Mutations at the interface of a nanobody designed against a flavobacterial VOC family protein

The site on this VOC family protein from Flavobacteriia posed a problem of mixed chemistry. Its strands exposed leucine and isoleucine side chains beside glutamate and arginine, while nearby loops presented a tryptophan and polar backbone groups. A binder had to cover the nonpolar surface without leaving buried polar groups unpaired.

Target sequence: MAHLPAWIEIPVTDLDRAENFYSSIMGIEFRRINLGNGLILSLFPTKPNEVGGALACLPSHYHPGETGPLVYLNTESVEACINLVEDAGGVVIVPLTQISEERGYMAVFRDSEGNRVGIMGSM

Starting nanobody (VHH) sequence: QVQLVESGGGLVQPGGSLRLSCAASGFTLSSYNVGWFRQDPGKEREFVAALLRLYNGPAYADSVKGRFTISRDNAKNTLYLQMNNPKPEDTAVYYCARRKGLGPQVEVEFYDYWGQGTQVTVSS

Here is the predicted structure of the unmutated complex.
């Protein structure tokens, strides 16, 4: 059965800065692809059975901001991730918060680009 | 049955050009993300170019952008890779591949059908 979200794009204005931010807090590596209209995507590493996403850079169409949908990204340790946010160039908005013993933890930050982004995981 | 058959490989001089073809059967090429990958012996296949449905257009690896052009002919159900200004590092076996699904991921594990490959050798 397919997940309700099919694909997620996070708008960025400086792709190197954004890649460094997310790599620092989540320990991931990006792959870039170049589209014919000038759009550059930095793909989050995901498996075929997972909902994927990308950092999307095309200033005419992708505008970072604190408003709009709030996306929660999966991470193994919310605590480890959120503790790195400010050193990586972001701002903690909602600190480490337990959702429940069953569902684990969440936090919310402002990323290097100015987007509001959540994280969720068992720790 | 789904089949992808590459052709058009061979020896090319640096700065020359070569066009690879991939004849598809058993599916409509325009309904899927389709692309070209390449592989040196002993290495993993690497992404070269793809036509992505979500963005209605081509995507390229940094190493080939501006030199290679991916296209298709829907009437012939055939995918092409135009290789202009090839370099010795472009020497590889080139594979045509089909992705199931609409996402733009270009890692090998997202592609479910592969051709047998065609050798391209760029002389030094």
């Amino acid at each position: 059965m397919a997940h309700l979200p099919a694909w997620i794009e996070i708008p960025v204005t400086d792709l190197d800065r954004a890649e460094n931010f997310y790599s620092s807090i989540m320990g991931i590596e990006f792959r870039r692809i170049n589209l014919g209209n000038g759009l550059i995507l930095s793909l989050f590493p995901t498996k075929p059975n997972e909902v994927g996403g990308a950092l999307a850079c095309l200033p005419s169409h992708y505008h970072p901001g604190e408003t709009g949908p709030l996306v929660y990204l999966n991470t193994e340790s919310v605590e480890a991730c959120i503790n790195l946010v400010e050193d990586a160039g972001g701002v903690v908005i909602v600190p480490l918060t337990q959702i429940s013993e069953e569902r684990g933890y969440m936090a919310v930050f402002r990323d290097s680009e100015g987007n509001r982004v959540g994280i969720m995981g068992s720790m | 049955q789904v089949q992808l058959v590459e052709s058009g490989g061979g020896l090319v001089q640096p700065g020359g050009s070569l066009r690879l073809s991939c004849a598809a059967s058993g599916f409509t090429l325009s309904s899927y993300n389709v692309g070209w990958f390449r592989q040196d012996p002993g290495k993993e296949r690497e992404f070269v170019a793809a036509l992505l449905r979500l963005y209605n257009g081509p995507a390229y690896a940094d190493s080939v952008k501006g030199r290679f052009t991916i296209s298709r002919d829907n009437a012939k159900n055939t995918l092409y890779l135009q290789m202009n200004n090839p370099k010795p590092e472009d020497t590889a076996v080139y594979y045509c591949a089909r992705r199931k699904g609409l996402g733009p991921q270009v890692e090998v594990e997202f592609y479910d059908y592969w051709g047998q490959g065609t050798q391209v050798t760029v002389s030094s």

All structures and outcomes described here were computed, and none was measured in an experiment. Residues were numbered sequentially along each chain, without an antibody numbering scheme. Each mutant was made from and compared with the parent sequence, meaning the best design up to that point.

1. The first mutant combined Y55E in CDR2 with F110E in CDR3. Binder Y55 had hydrogen-bonded to target W7 and E9 and rested against L35, L39 and L41, while binder F110 had lain against target K47 and P48. The pair was predicted to be severely damaging, and no reliable complex was obtained. Exchanging aromatic rings for carboxylates probably sacrificed nonpolar contact and brought a like charge near target E9.

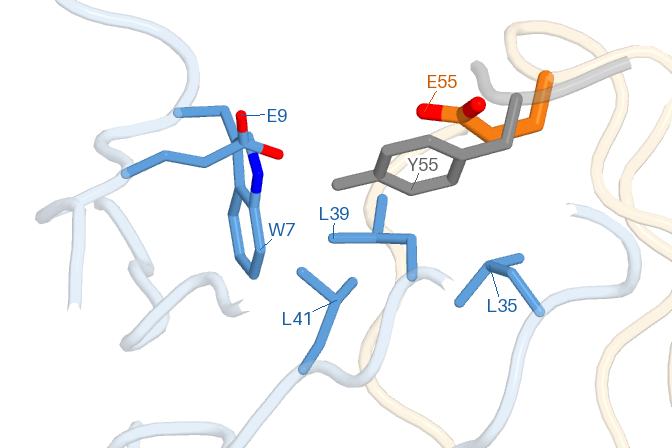
Y55E overlaid on the parent pose near target W7, E9, L35, L39 and L41, with the old side chain gray, the new one orange and target residues blue. Only one of the repeated predictions is pictured each time, with dashes for its possible hydrogen bonds; the discussion ignores those that don't recur across predictions.

2. V34T altered a CDR1 residue with no persistent target contact, and Q105E altered a CDR3 residue that lay against target W7. The mutant was inferior by the score. Binder E105 still met W7 and T34 remained uninvolved, so the contacts did not explain the decline.

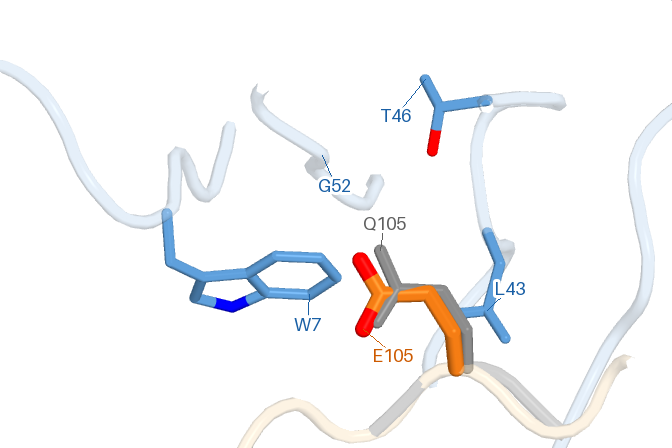
Q105E with target W7, L43, T46 and G52.

3. Two CDR3 positions were changed by V106K and E109R. The valine had contacted target I33, and the glutamate target P48. The calculation strongly disfavored the result and could not place the nanobody with confidence. Lysine was plausibly a poor partner for isoleucine, and the added positive charge may have been unwelcome near target R31 and K47.

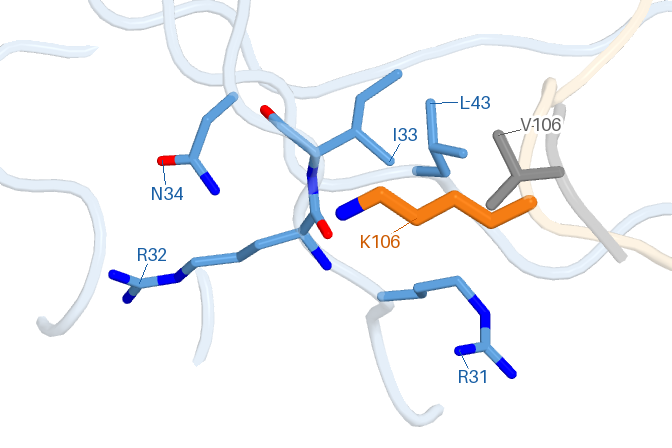
V106K overlaid on the parent pose near target R31, I33 and L43.

4. P58A in CDR2 was paired with Q105E. Binder P58 had formed a main-chain hydrogen bond with target G36, and Q105 had touched target W7. This mutant was a poorer predicted binder. A58 only grazed target N34 and L35, binder Y60 lost its backbone bonds to N34, and binder A59 left target I33. New contacts, including those of E105 with target L43 and binder L52 with target L35, did not compensate. Proline's rigidity may have helped align this stretch with the target backbone.

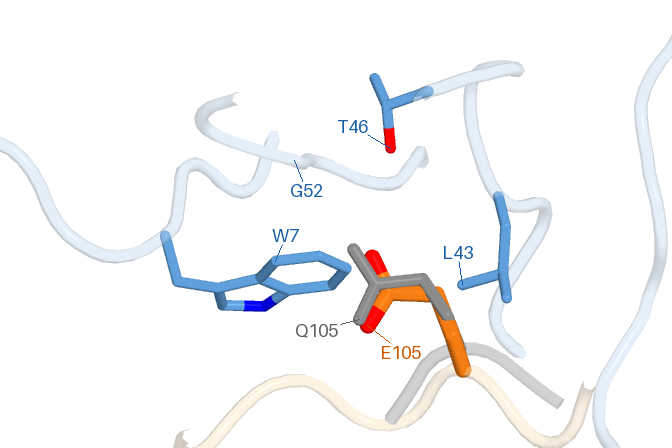
Q105E beside target W7, L43, T46 and G52.

5. Y55T replaced the tyrosine that bonded to target W7 and E9, and P104S replaced a CDR3 proline set against target W7 and L41. The mutant was far inferior by the score, with no dependable binding geometry. Threonine kept a hydroxyl but probably lacked tyrosine's reach, and serine offered neither the nonpolar ring nor the stiffness of proline.

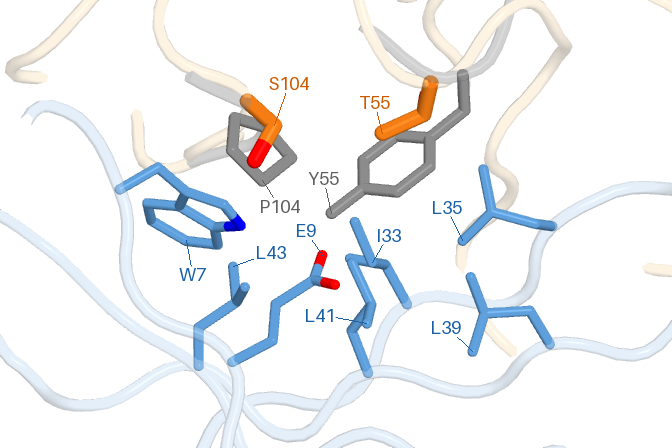
Y55T and P104S overlaid on the parent pose near target W7, E9, L35, L39 and L41.

6. P58Q and Q105H changed the residues that met the target's G36 backbone and W7 side chain, respectively. The calculation disfavored the combination. H105 contacted target W7 and L43, but Q58 only brushed N34 and L35, and the main-chain pairing of binder Y60 with target N34 was lost. Binder Y55 gave up its bond to target W7 and its contact with L41, gaining a bond to target Y62. As in mutant 4, removing the proline may have loosened the backbone pairing.

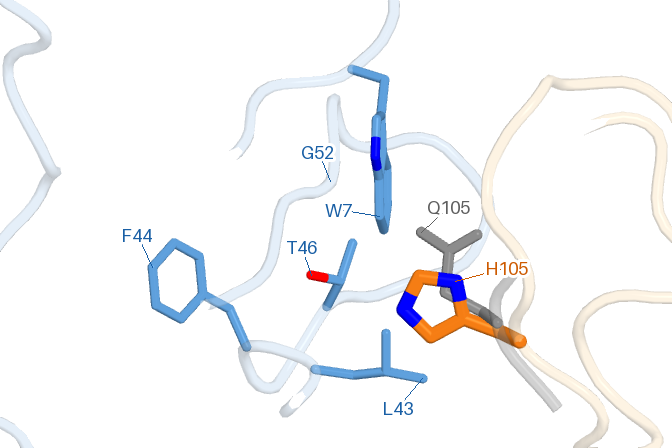
Q105H with target W7, L43, F44 and T46.

7. V106M and F110D were introduced where the binder had rested on target I33 and on target K47 and P48. This was a much poorer predicted binder, and its position on the target was unresolved. Aspartate could not have reproduced the ring's broad contact, even with a lysine nearby, and flexible methionine may have fitted less snugly than valine. Their separate effects were unknown.

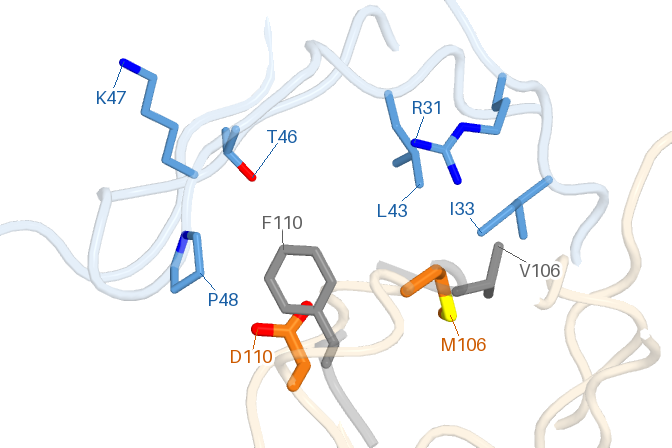
V106M and F110D with target I33, T46, K47 and P48.

8. P104K and V106E replaced the CDR3 residues that covered target W7 and L41 and target I33, respectively. Together they were predicted to be highly damaging. No credible complex emerged, possibly because both charges would have had to shed water against a largely nonpolar surface.

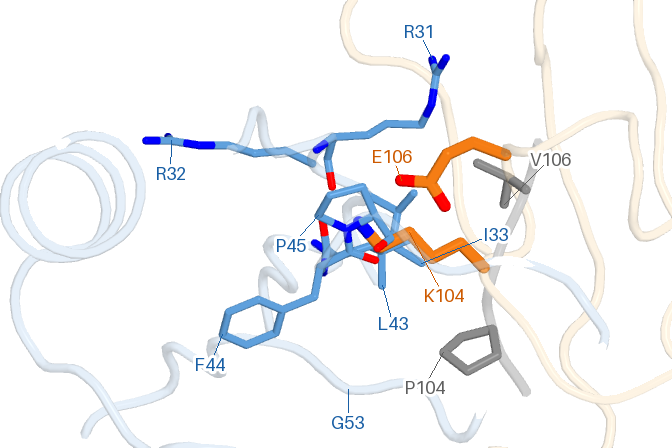
P104K and V106E overlaid on the parent pose near target R31, I33 and L43.

9. Y55F removed the hydroxyl from the residue that bonded to target W7 and E9, while P58L replaced the proline paired with target G36. The score placed this mutant far below the parent sequence, and its binding mode was uncertain. A ring alone may have been insufficient at position 55, although the accompanying loss of proline prevented a clean test of the hydroxyl.

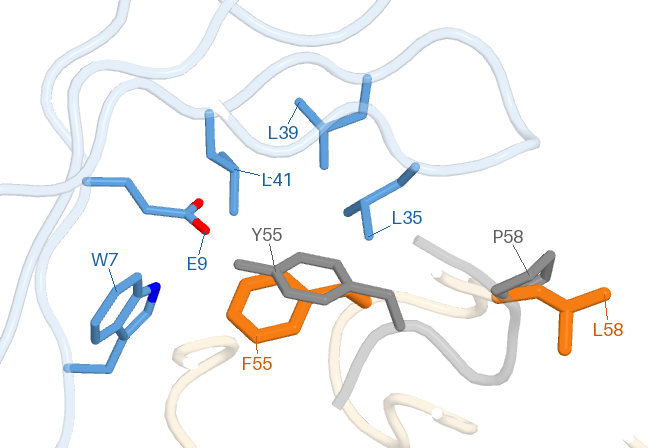
Y55F and P58L with target W7, E9, L35, L39 and L41.

10. Y55N was combined with F110V, changing the rings that had lain on target L35, L39 and L41 and on target K47 and P48. The mutant was heavily disfavored by the calculation and had no well-defined docked structure. Asparagine could form hydrogen bonds and valine was nonpolar, but both were probably too small to cover the same surfaces.

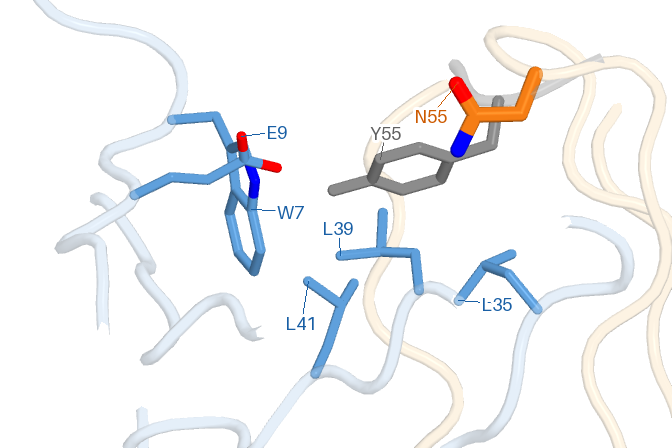
Y55N overlaid on the parent pose near target W7, E9, L35, L39 and L41.

11. Y55V and Q105Y removed one tyrosine and added another, at positions that had both contacted target W7. Predicted binding was much poorer, and the nanobody could not be positioned reliably. Valine lacked both the reach and the hydroxyl of Y55, and the added CDR3 ring evidently provided no rescue.

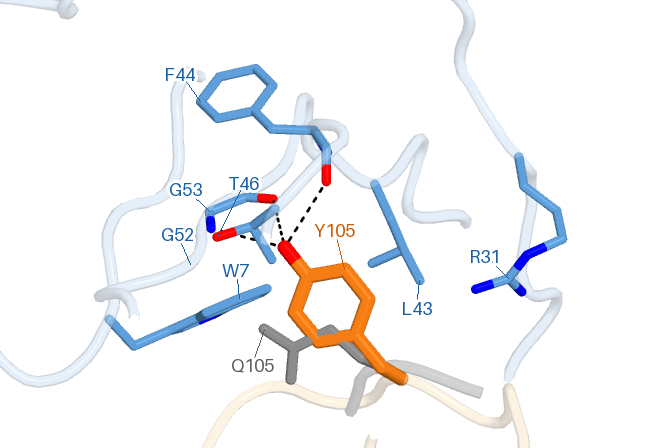
Q105Y with target W7, R31, L43 and T46.

12. L52Y enlarged a CDR2 residue that had only skimmed target I33 and L35, and F110V shortened the residue on target K47 and P48. This pair proved far inferior by the score, leaving no trustworthy complex to inspect. Crowding at position 52, lost contact at position 110, or both could have been responsible.

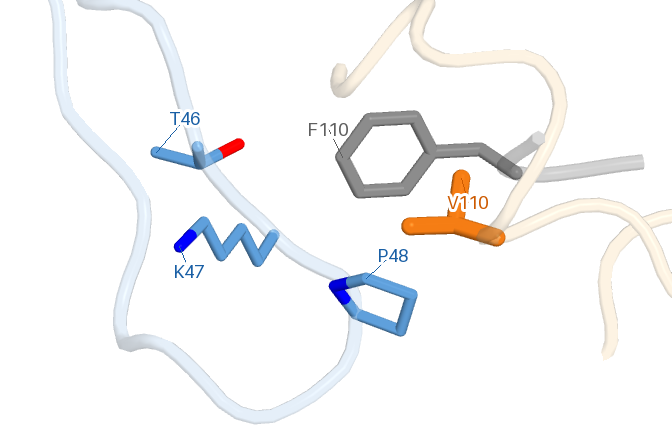
F110V with target T46, K47 and P48.

13. L52Q and P104T replaced the leucine at the edge of target I33 and L35 and the proline against target W7 and L41. The prediction was one of severe damage, without a convincing bound arrangement. Both mutations put polar groups beside hydrophobic target residues, and threonine may also have made CDR3 more flexible.

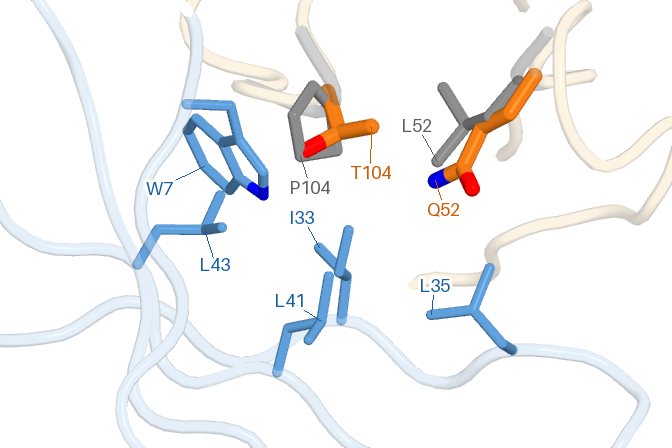
P104T and L52Q overlaid on the parent pose near target W7, I33, L35 and L41.

14. S31D changed a CDR1 residue with no persistent target contact, and F110Y added a hydroxyl to the ring on target K47 and P48. The mutant was favored by the calculation and became the parent sequence, carrying both mutations forward. Y110 kept the ring contacts and added hydrogen bonds to target T46 and to the backbone of T46 and K47, while D31 made no lasting contact. Unlike glutamate, aspartate or valine, tyrosine preserved the aromatic surface while engaging the loop's polar groups. This was the likelier source of the gain, although it was not tested alone.

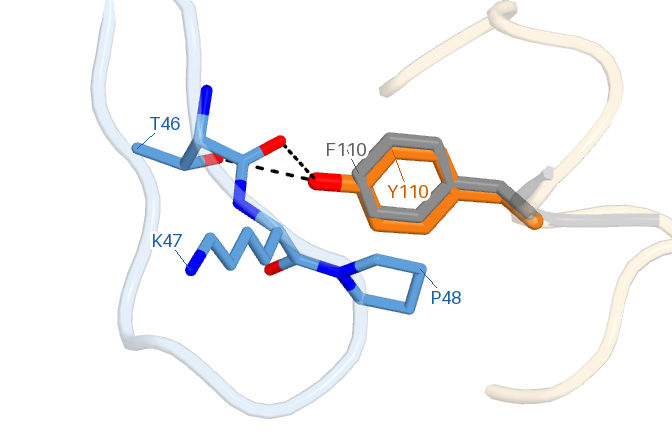
F110Y with target T46, K47 and P48.

15. A59K and Q105E were made in the new parent sequence, where binder A59 touched target I33 and Q105 touched target W7. The outcome was a far poorer predicted binder, with a shifted orientation. K59 still met I33, but E105 contacted target L43 in place of W7. The backbone pairings of binder P58 with target G36 and binder Y60 with target N34 disappeared, as did the contact of binder F47 with I33. The long lysine may have pushed the backbones apart.

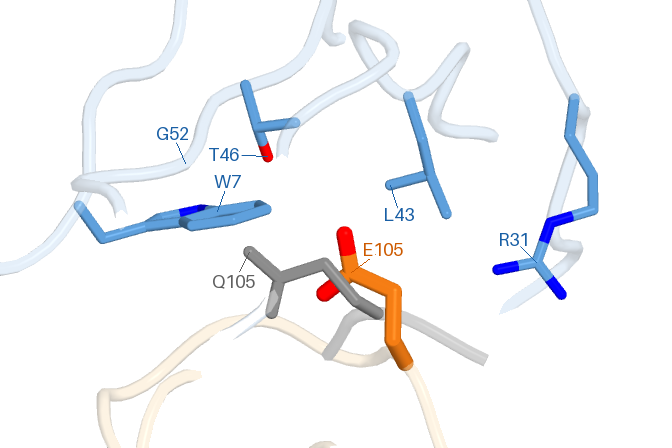
Q105E with target W7, R31, L43 and T46.

16. L52F and P58A were both in CDR2, where the leucine had lightly touched target I33 and L35 and the proline had bonded to target G36. The calculation disfavored this mutant by a wide margin. F52 settled against target L35, and the backbone bond at position 58 moved from G36 to L35. Binder F47 and A59 lost target I33, and binder L54 lost target W7, suggesting that the local rearrangement came at the expense of the surrounding fit.

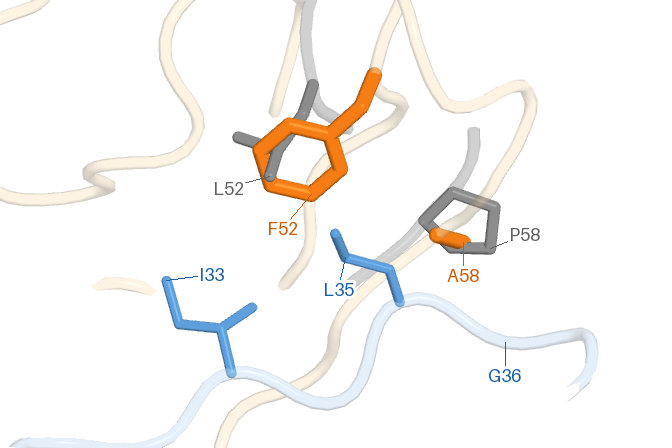
P58A and L52F with target I33, L35 and G36.

17. L102P and G103R changed adjacent CDR3 residues, neither of which had maintained contact with the target. The pair was predicted to be advantageous, and both mutations entered the parent sequence. R103 hydrogen-bonded to the backbone of target A6 and E50, whereas P102 made no lasting contact. Arginine's long side chain and hydrogen-bond donors suited backbone carbonyls, and proline may have steadied the loop, but their contributions were not separated.

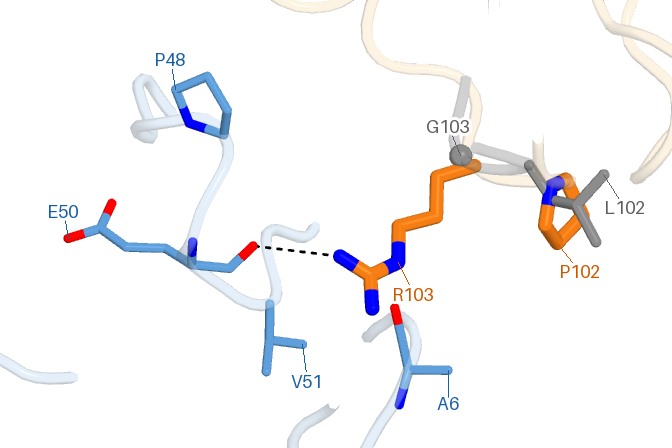
G103R and L102P with target A6, P48, E50 and V51.

18. A59K was paired with R99Q in CDR3. Binder A59 had nestled against target I33 and L35, while R99 had no regular target partner. The mutant was markedly inferior by the score and yielded no reliable complex. As in mutant 15, lysine may have been too long and polar for position 59, though R99 might also have supported the shape of CDR3.

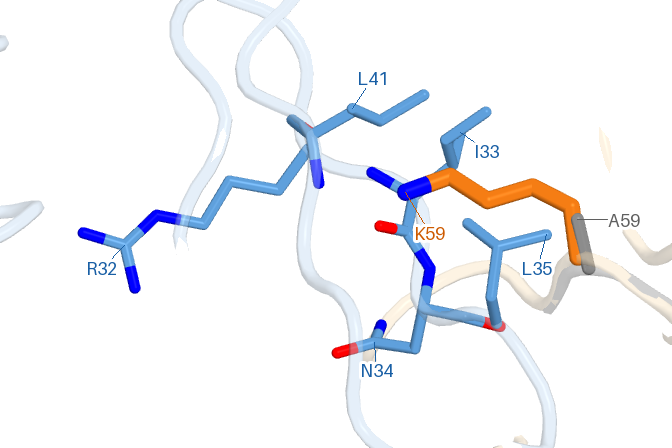
A59K overlaid on the parent pose near target I33, N34, L35 and L41.

The best design overall was mutant 17, which differed from the start by S31D, L102P, G103R and F110Y. It was a better predicted binder than the starting nanobody, and its interface was modelled with moderate confidence.

Final sequence: QVQLVESGGGLVQPGGSLRLSCAASGFTLSDYNVGWFRQDPGKEREFVAALLRLYNGPAYADSVKGRFTISRDNAKNTLYLQMNNPKPEDTAVYYCARRKGPRPQVEVEYYDYWGQGTQVTVSS

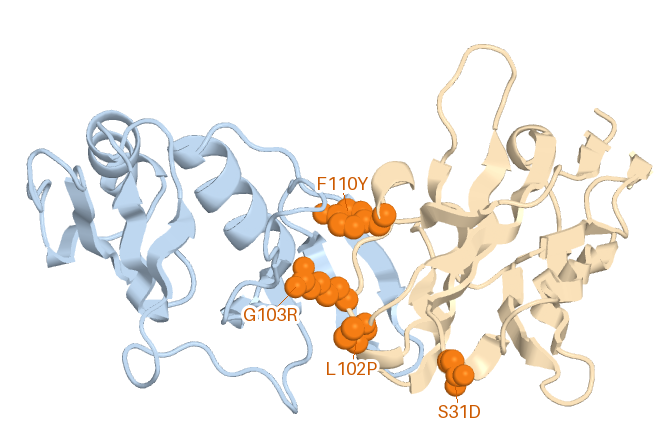
The final complex, with the target pale blue, the binder pale orange and side chains differing from the start shown as orange spheres.

The predictions favored a binder that covered the target's nonpolar patch and hydrogen-bonded to the backbone around it. Because mutations always came in pairs, the preferences at individual positions remained inferences. Binder position 55 favored tyrosine, which lay on target L35, L39 and L41 while bonding to W7 and E9. Binder P58 and Y60 paired with the target backbone at G36 and N34, and a small alanine between them fitted against I33 and L35. Binder L54, P104 and Q105 surrounded target W7, compact V106 covered target I33, and E107 formed a salt bridge with target R31.

The gains accompanied new hydrogen bonds to the target's loops, from an arginine at binder position 103 to A6 and E50, and from a tyrosine at 110 to T46 and K47. The calculations argued against replacing Y55, either interface proline (P58 or P104), Q105 or V106. They also disfavored mutants with a larger or more polar residue at 52, a non-aromatic residue at 110, or a charge at 59, 104 or 106, where the binder faced hydrophobic target side chains.